Interviewer: The target is an Smr domain-containing protein from Thermodesulfobacteriota.

Target sequence: MIKHIMQSCQICGNDIDYKCSCCPYCGSDQKGAGHNQSKPPKRKFYQKTINLEQGLPTVQQALIRLEQEIKTACLEHIRVLTLIHGYGSTGKGGAIRLECRKTLEYLNSKGDVAEVIFGEDFNRRNRSVKHLLGRFPELSRHPHLNNSNKGISLVVLF

Starting minibinder: MKYNRNFKSKEEMIRFYERYMEFSYKLAIFFTEKSLEEGNFEGARKDIREFLEELEEFKELLQ

Predicted starting complex, target first:
Amino acid sequence: MIKHIMQSCQICGNDIDYKCSCCPYCGSDQKGAGHNQSKPPKRKFYQKTINLEQGLPTVQQALIRLEQEIKTACLEHIRVLTLIHGYGSTGKGGAIRLECRKTLEYLNSKGDVAEVIFGEDFNRRNRSVKHLLGRFPELSRHPHLNNSNKGISLVVLF
Amino acid sequence: MKYNRNFKSKEEMIRFYERYMEFSYKLAIFFTEKSLEEGNFEGARKDIREFLEELEEFKELLQ
């Protein structure tokens, strides 16, 4: 017998208890759509991690992937996107970090994303991080929290 | 396009995709401008084409 199966909310995509008739995150009714016990728990589906350096791309290729992944994350209702861009172990890694962060800062300044947190600022002393952890408690288990990891950036999506 | 969610109603689905299209439009503008500033004309054309393809899909959804 399967005993603790999570399901995805039919409206917002968050993991919820399969017994829930009302999503605790968005308030939507699950009754008319039924519930699905198809898989082991989907944890952290509002989070996604993308390695922009995978495959040793050019900076241009990495930025194309960055755009695609941001759009896909919005479509999947991902709220927190962790981008691995490195910090200079190779010449290309340093350039990817630079251009990725410039792009994220621009999007943030225009209000196109809710927040950008650089990995070295991703710690509990940061007020923005405290607020983020209050909204998304599962982020307290993020592998890079308090690690001052210069090779990542976090993007909070609307 | 395929998504990992079901909507409660067609109205809710349309509202979601309207917001997504607004966001996708802003991204398309940003990356197109960045590509043009760098002389990457193929990248700029690709960004515009991809947005237009998404727009056609959205228009079909409204049918």

Designer: All structures and outcomes here are computed predictions, untested by experiment.

Interviewer: The first step is F23I, in the binder's first helix. That phenylalanine lies against target I70, C74 and D112. What happens?

Designer: The variant is a much poorer predicted binder, with no reliable placement on the target. A shorter, branched side chain may cover that patch less well than a ring.

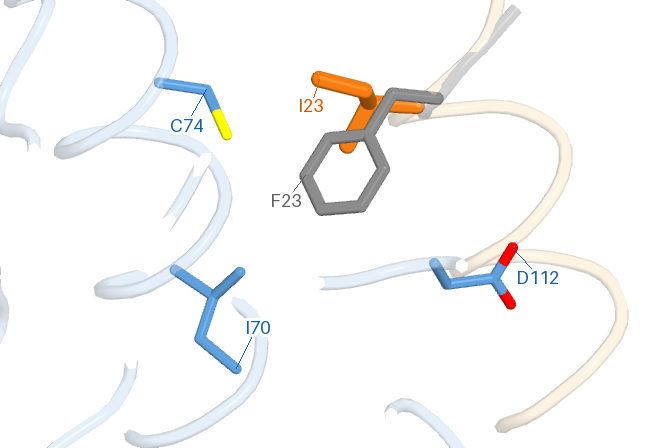
F23I near target I70, C74 and D112, with the old side chain gray, the new one orange and target residues blue. Only one of the repeated predictions is pictured each time, with dashes for its possible hydrogen bonds; the text counts only contacts that most of the models share.

Interviewer: Back on the starting design, what about E12W? This first-helix glutamate has no consistent target contact.

Designer: The predicted effect is strongly negative, and the binding arrangement becomes uncertain. No lost contact explains that.

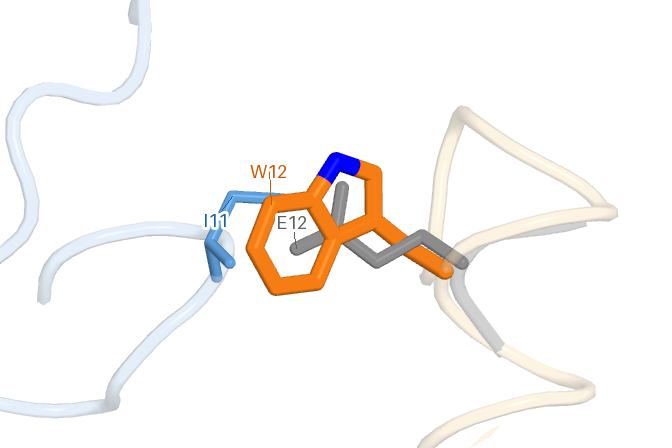
E12W with target I11.

Interviewer: L27M replaces a first-helix leucine resting on target K71 and L107.

Designer: It scores below the baseline, our best prediction so far, and has no dependable pose. Methionine is also hydrophobic, but its greater flexibility may make the packing less definite.

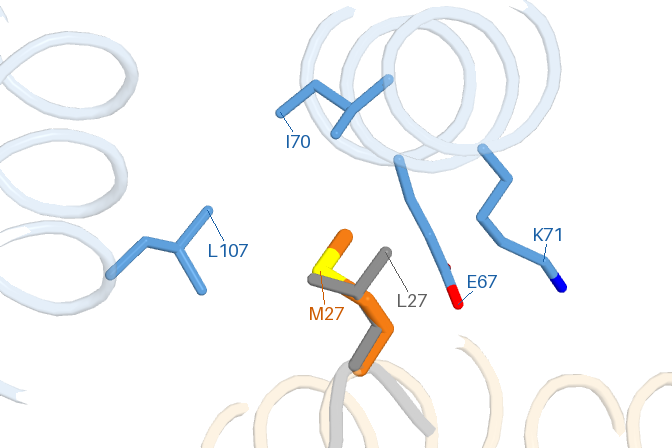
L27M with target E67, I70, K71 and L107.

Interviewer: And F7M+L27F+F31L? Binder F7 is in a loop, without a lasting target contact. In the first helix, L27 meets target K71 and L107, and F31 meets E67 and T103.

Designer: That is a far poorer predicted binder, with no clear docking position. Reshaping two neighboring contacts could spoil the fit, but I can't separate the three replacements.

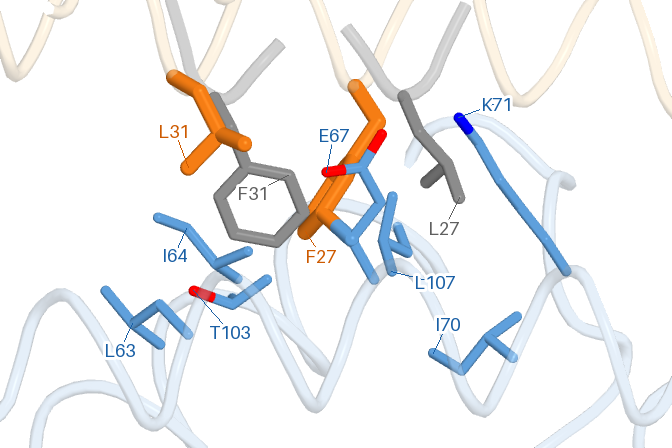
L27F+F31L amid target L63, E67, K71, T103 and L107.

Interviewer: F16A removes a first-helix ring that leans on target L75. How does it fare?

Designer: It scores far above the baseline in the predictions and takes its place. The alanine only grazes target C74 and L75, and the binder shifts. Binder F7 now reaches target L75 and H77, and binder R19 reaches C74. Binder Y3 leaves L75, and R5 loses its packing and hydrogen bond with H77. I infer that the bulky ring was obstructing a better overall fit.

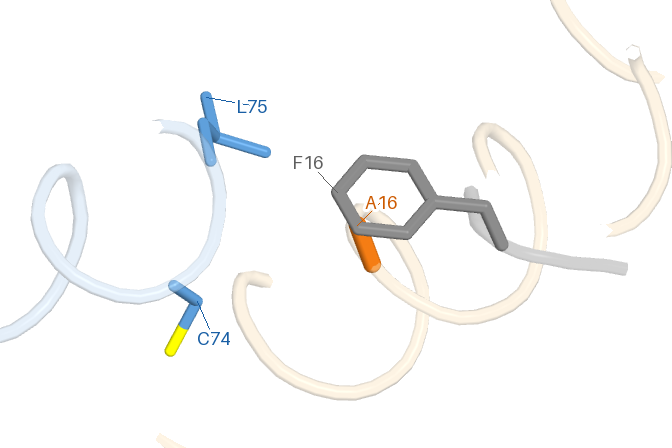
F16A beside target C74 and L75.

Interviewer: With A16 carried forward, we come to R5I. That loop arginine now just brushes target N14.

Designer: Here the predicted effect is sharply negative. The isoleucine finds no stable contact and the pose moves, separating binder F7 from target L75 and binder Y20 from target T72. The loop may influence how the whole binder sits.

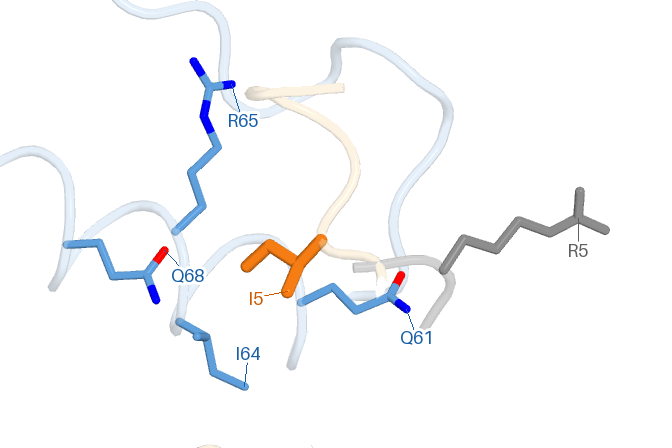
R5I with target Q61, I64, R65 and Q68.

Interviewer: What about R5I+Y20M+K26R? Besides that loop arginine, it changes two first-helix residues. Y20 covers target K71, T72 and L75. K26 touches target K110, makes a backbone hydrogen bond with Y106 and forms a salt bridge with D112.

Designer: The prediction falls far below the baseline, without a trustworthy pose. Losing the tyrosine's broad surface may hurt, but R5I was already damaging alone, so neither other replacement can be judged.

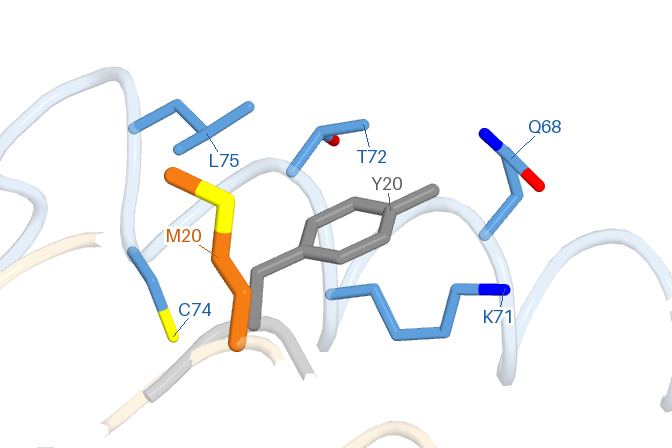
Y20M with target Q68, K71, T72, C74 and L75.

Interviewer: Y17V+F30Y+K34H runs along the first helix. Y17 touches target L75, F30 lies on target K102, T103 and Y106, and K34 pairs with target E99.

Designer: We get a much poorer predicted binder whose placement is unresolved. Valine has less reach, tyrosine adds a hydroxyl to accommodate, and mostly uncharged histidine is a weak substitute in a salt bridge. Any of these could contribute.

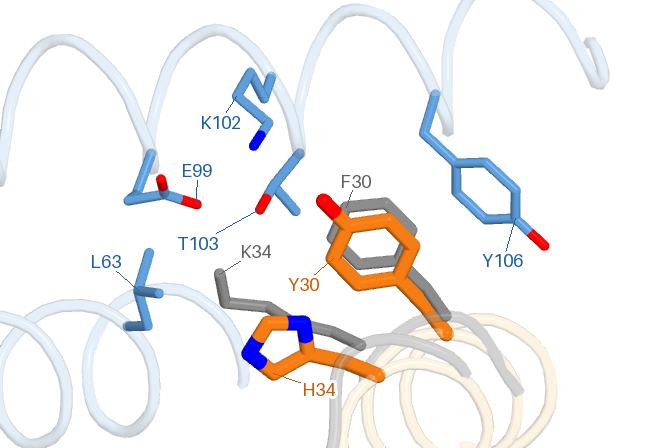
F30Y+K34H with target L63, E99, K102, T103 and Y106.

Interviewer: Next is E12D+K26R+D47I. Binder E12 skims target H77, K26 has its contacts with target Y106, K110 and D112, and D47, in the second helix, has no regular partner.

Designer: The predicted effect is positive, and all three enter the baseline. R26 keeps the salt bridge and packs against target Y106, L107, K110 and D112. Binder D12 and I47 make no persistent target contacts, and R19 loses a hydrogen bond to the backbone of target D112. Arginine's broad, charged end may suit this patch, and I47 removes a negative charge that started near target E67. No replacement can take the credit alone.

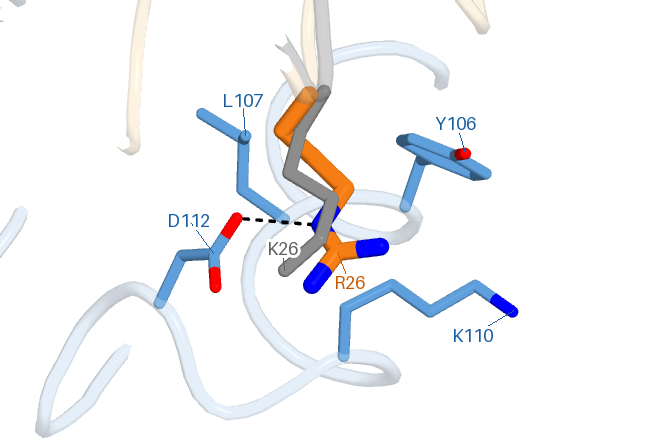
K26R with target Y106, L107, K110 and D112.

Interviewer: F7Y adds a hydroxyl to the loop ring that rests on target H77. What follows?

Designer: It is a markedly poorer predicted binder. The tyrosine hardly reaches H77 and the binder shifts, parting its R19 from target F158 and its Y20 from target T72. Perhaps the hydroxyl is hard to fit where the plain ring sat.

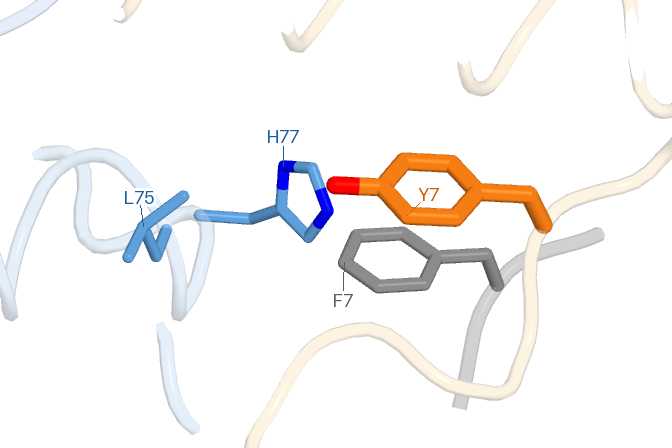
F7Y near target L75 and H77.

Interviewer: How about Y3H+R19K+R26Y? Binder Y3, in the loop, contacts target T72 and L75. R19, in the first helix, contacts target C74 and F158, and R26 spans the patch around target D112.

Designer: The predicted effect is heavily negative, and no convincing complex emerges. Tyrosine cannot form the salt bridge, while histidine and lysine offer less packing surface than the residues they replace. Their separate effects are unknown.

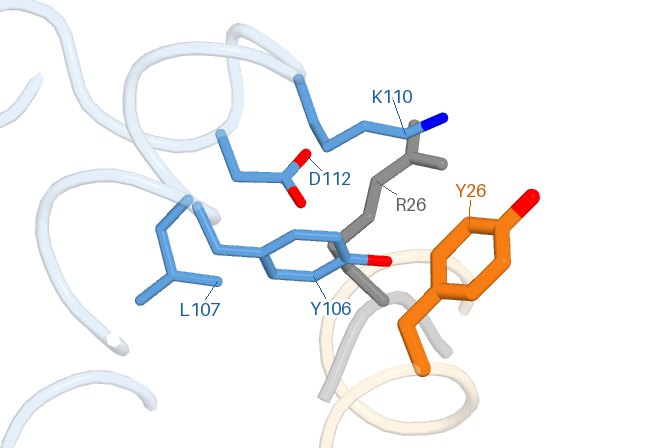
R26Y with target Y106, L107, K110 and D112.

Interviewer: G43K adds a side chain in the second helix, where the glycine has no sustained target contact.

Designer: The prediction is about level with the baseline, which stays. The lysine lightly touches target Q60, and binder R19 loses target F158. Position 43 seems too peripheral for lysine to add much.

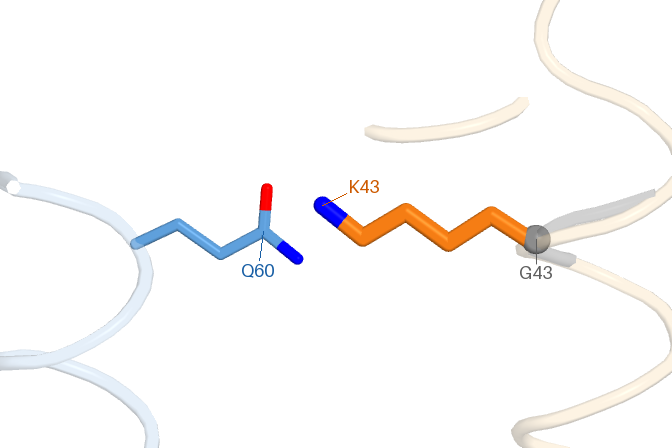
G43K near target Q60.

Interviewer: Then S24P+L27F+F31T, all in the first helix. In the baseline, S24 meets target K71, L27 meets E67 and L107, and F31 meets L63.

Designer: This variant is a far poorer predicted binder, with no settled pose. Proline interrupts helical hydrogen bonding, phenylalanine may crowd position 27, and threonine gives up a large hydrophobic surface. The causes remain entangled.

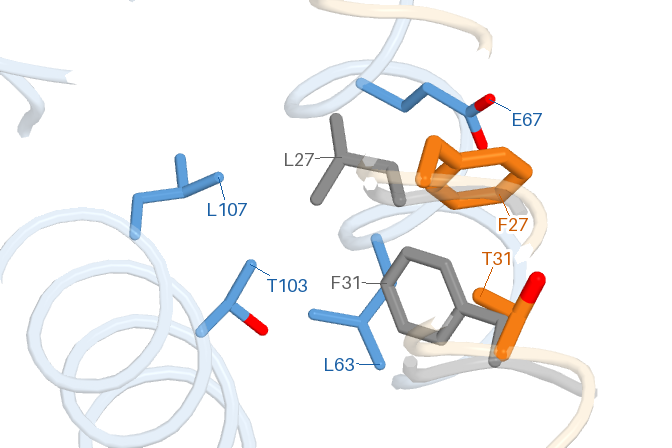
L27F+F31T with target L63, E67, T103 and L107.

Interviewer: E54M changes the second-helix glutamate that forms a salt bridge with target K71.

Designer: That comes out far below the baseline in the predictions. Methionine makes only glancing contact with K71 and cannot balance its charge. Since this is a lone replacement, it suggests that the charge pair matters.

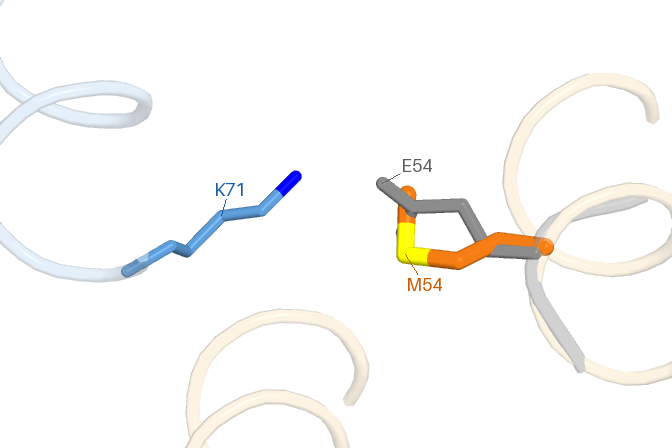
E54M beside target K71.

Interviewer: What does F23I do on the present baseline? The ring now touches target I70, K71, C74, L107, D112 and V113.

Designer: The predicted effect is roughly neutral, and F23 stays. Isoleucine retains only I70 and K71. Binder Y20 loses target T72, and binder E22 comes near the like-charged target D112. The contacts don't explain this tolerance, though the improved design may absorb a loss that the starting one could not.

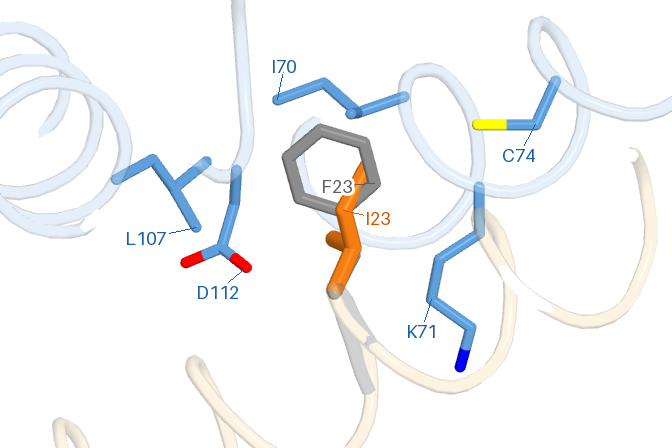
F23I with target I70, K71, C74, L107 and D112.

Interviewer: And R5I on this baseline, where the loop arginine lies against target L75?

Designer: Its predicted binding is about the same, so it isn't adopted. The pose shifts, and isoleucine touches target L75 and E76. It plausibly substitutes for the nonpolar stem of arginine here. The same replacement was very costly earlier, so its effect depends on the surrounding design.

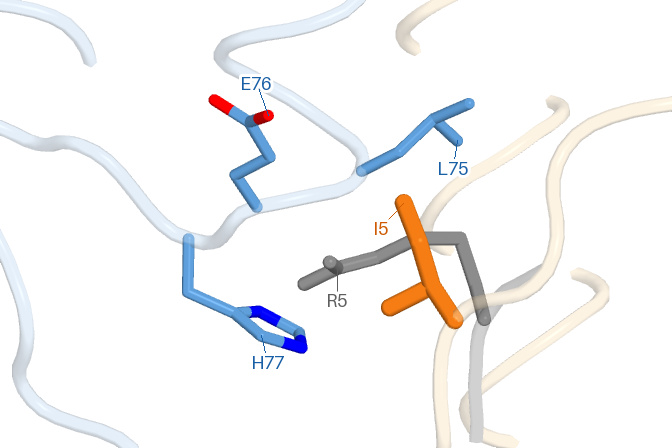
R5I near target L75, E76 and H77.

Interviewer: R26P replaces the arginine that contacts target Y106, L107 and K110 and pairs with D112.

Designer: The predicted effect is severely negative, leaving the docking uncertain. Proline removes the long side chain and probably distorts the helix that carries most of the interface.

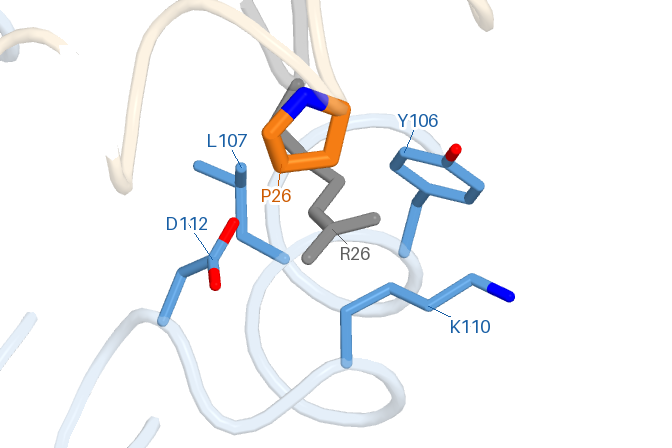
R26P with target Y106, L107, K110 and D112.

Interviewer: What of R5L+R26E+F30W? Binder R5 rests on target L75, R26 has that same patch and salt bridge, and F30 lies on target T103 and Y106.

Designer: In the predictions it scores about even with the baseline, which is retained. L5 has no steady target contact, and binder Y20 loses target T72. E26 sits near the like-charged target D112, but hydrogen bonds with Y106 and touches K110. W30 covers target K102, T103 and Y106 and hydrogen bonds to T103. Gains may offset losses, and the salt bridge at position 26 appears dispensable in this combination.

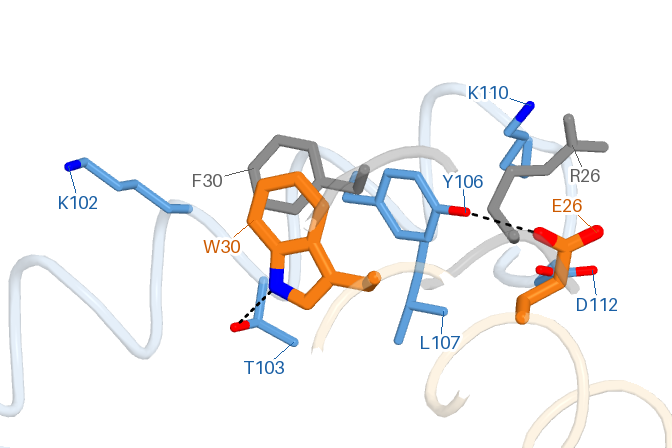
R26E+F30W with target K102, T103, Y106, L107, K110 and D112.

Interviewer: Which design is best overall?

Designer: The one carrying E12D+F16A+K26R+D47I. It is a far better predicted binder than the start, with a confidently modelled interface.

Final sequence: MKYNRNFKSKEDMIRAYERYMEFSYRLAIFFTEKSLEEGNFEGARKIIREFLEELEEFKELLQ

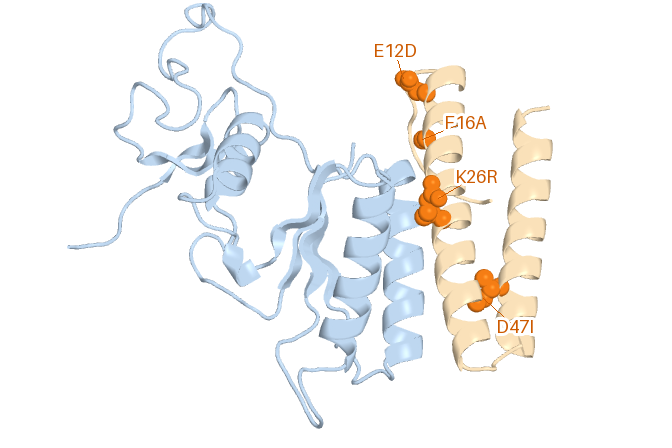
The final complex, with the target pale blue, the binder pale orange and side chains that differ from the start as orange spheres.

Interviewer: So what does this target want from a binder?

Designer: The predictions favor an intact first helix presenting aromatic and hydrophobic side chains. Binder Y17 and Y20 cover target L75, F23 sits among I70, K71 and C74, L27 reaches L107, F30 lies on T103 and Y106, and F31 meets L63. In the loop, Y3 adds to the packing on target L75, and phenylalanine is favored over tyrosine at position 7, against target H77. Position 16 does much better with alanine than with a ring, so leaving room can help more than keeping a contact.

Around that packing, the favored design pairs binder E54 with target K71, K34 with E99, and R26 with D112. The evidence is clearest for an acid at 54, while 26 can take glutamate alongside other changes. The predictions argue against proline in the first helix and, on the starting design, against tryptophan at 12 or methionine at 27. Isoleucine at 5 or 23 is tolerated in the best design, but costly in earlier ones.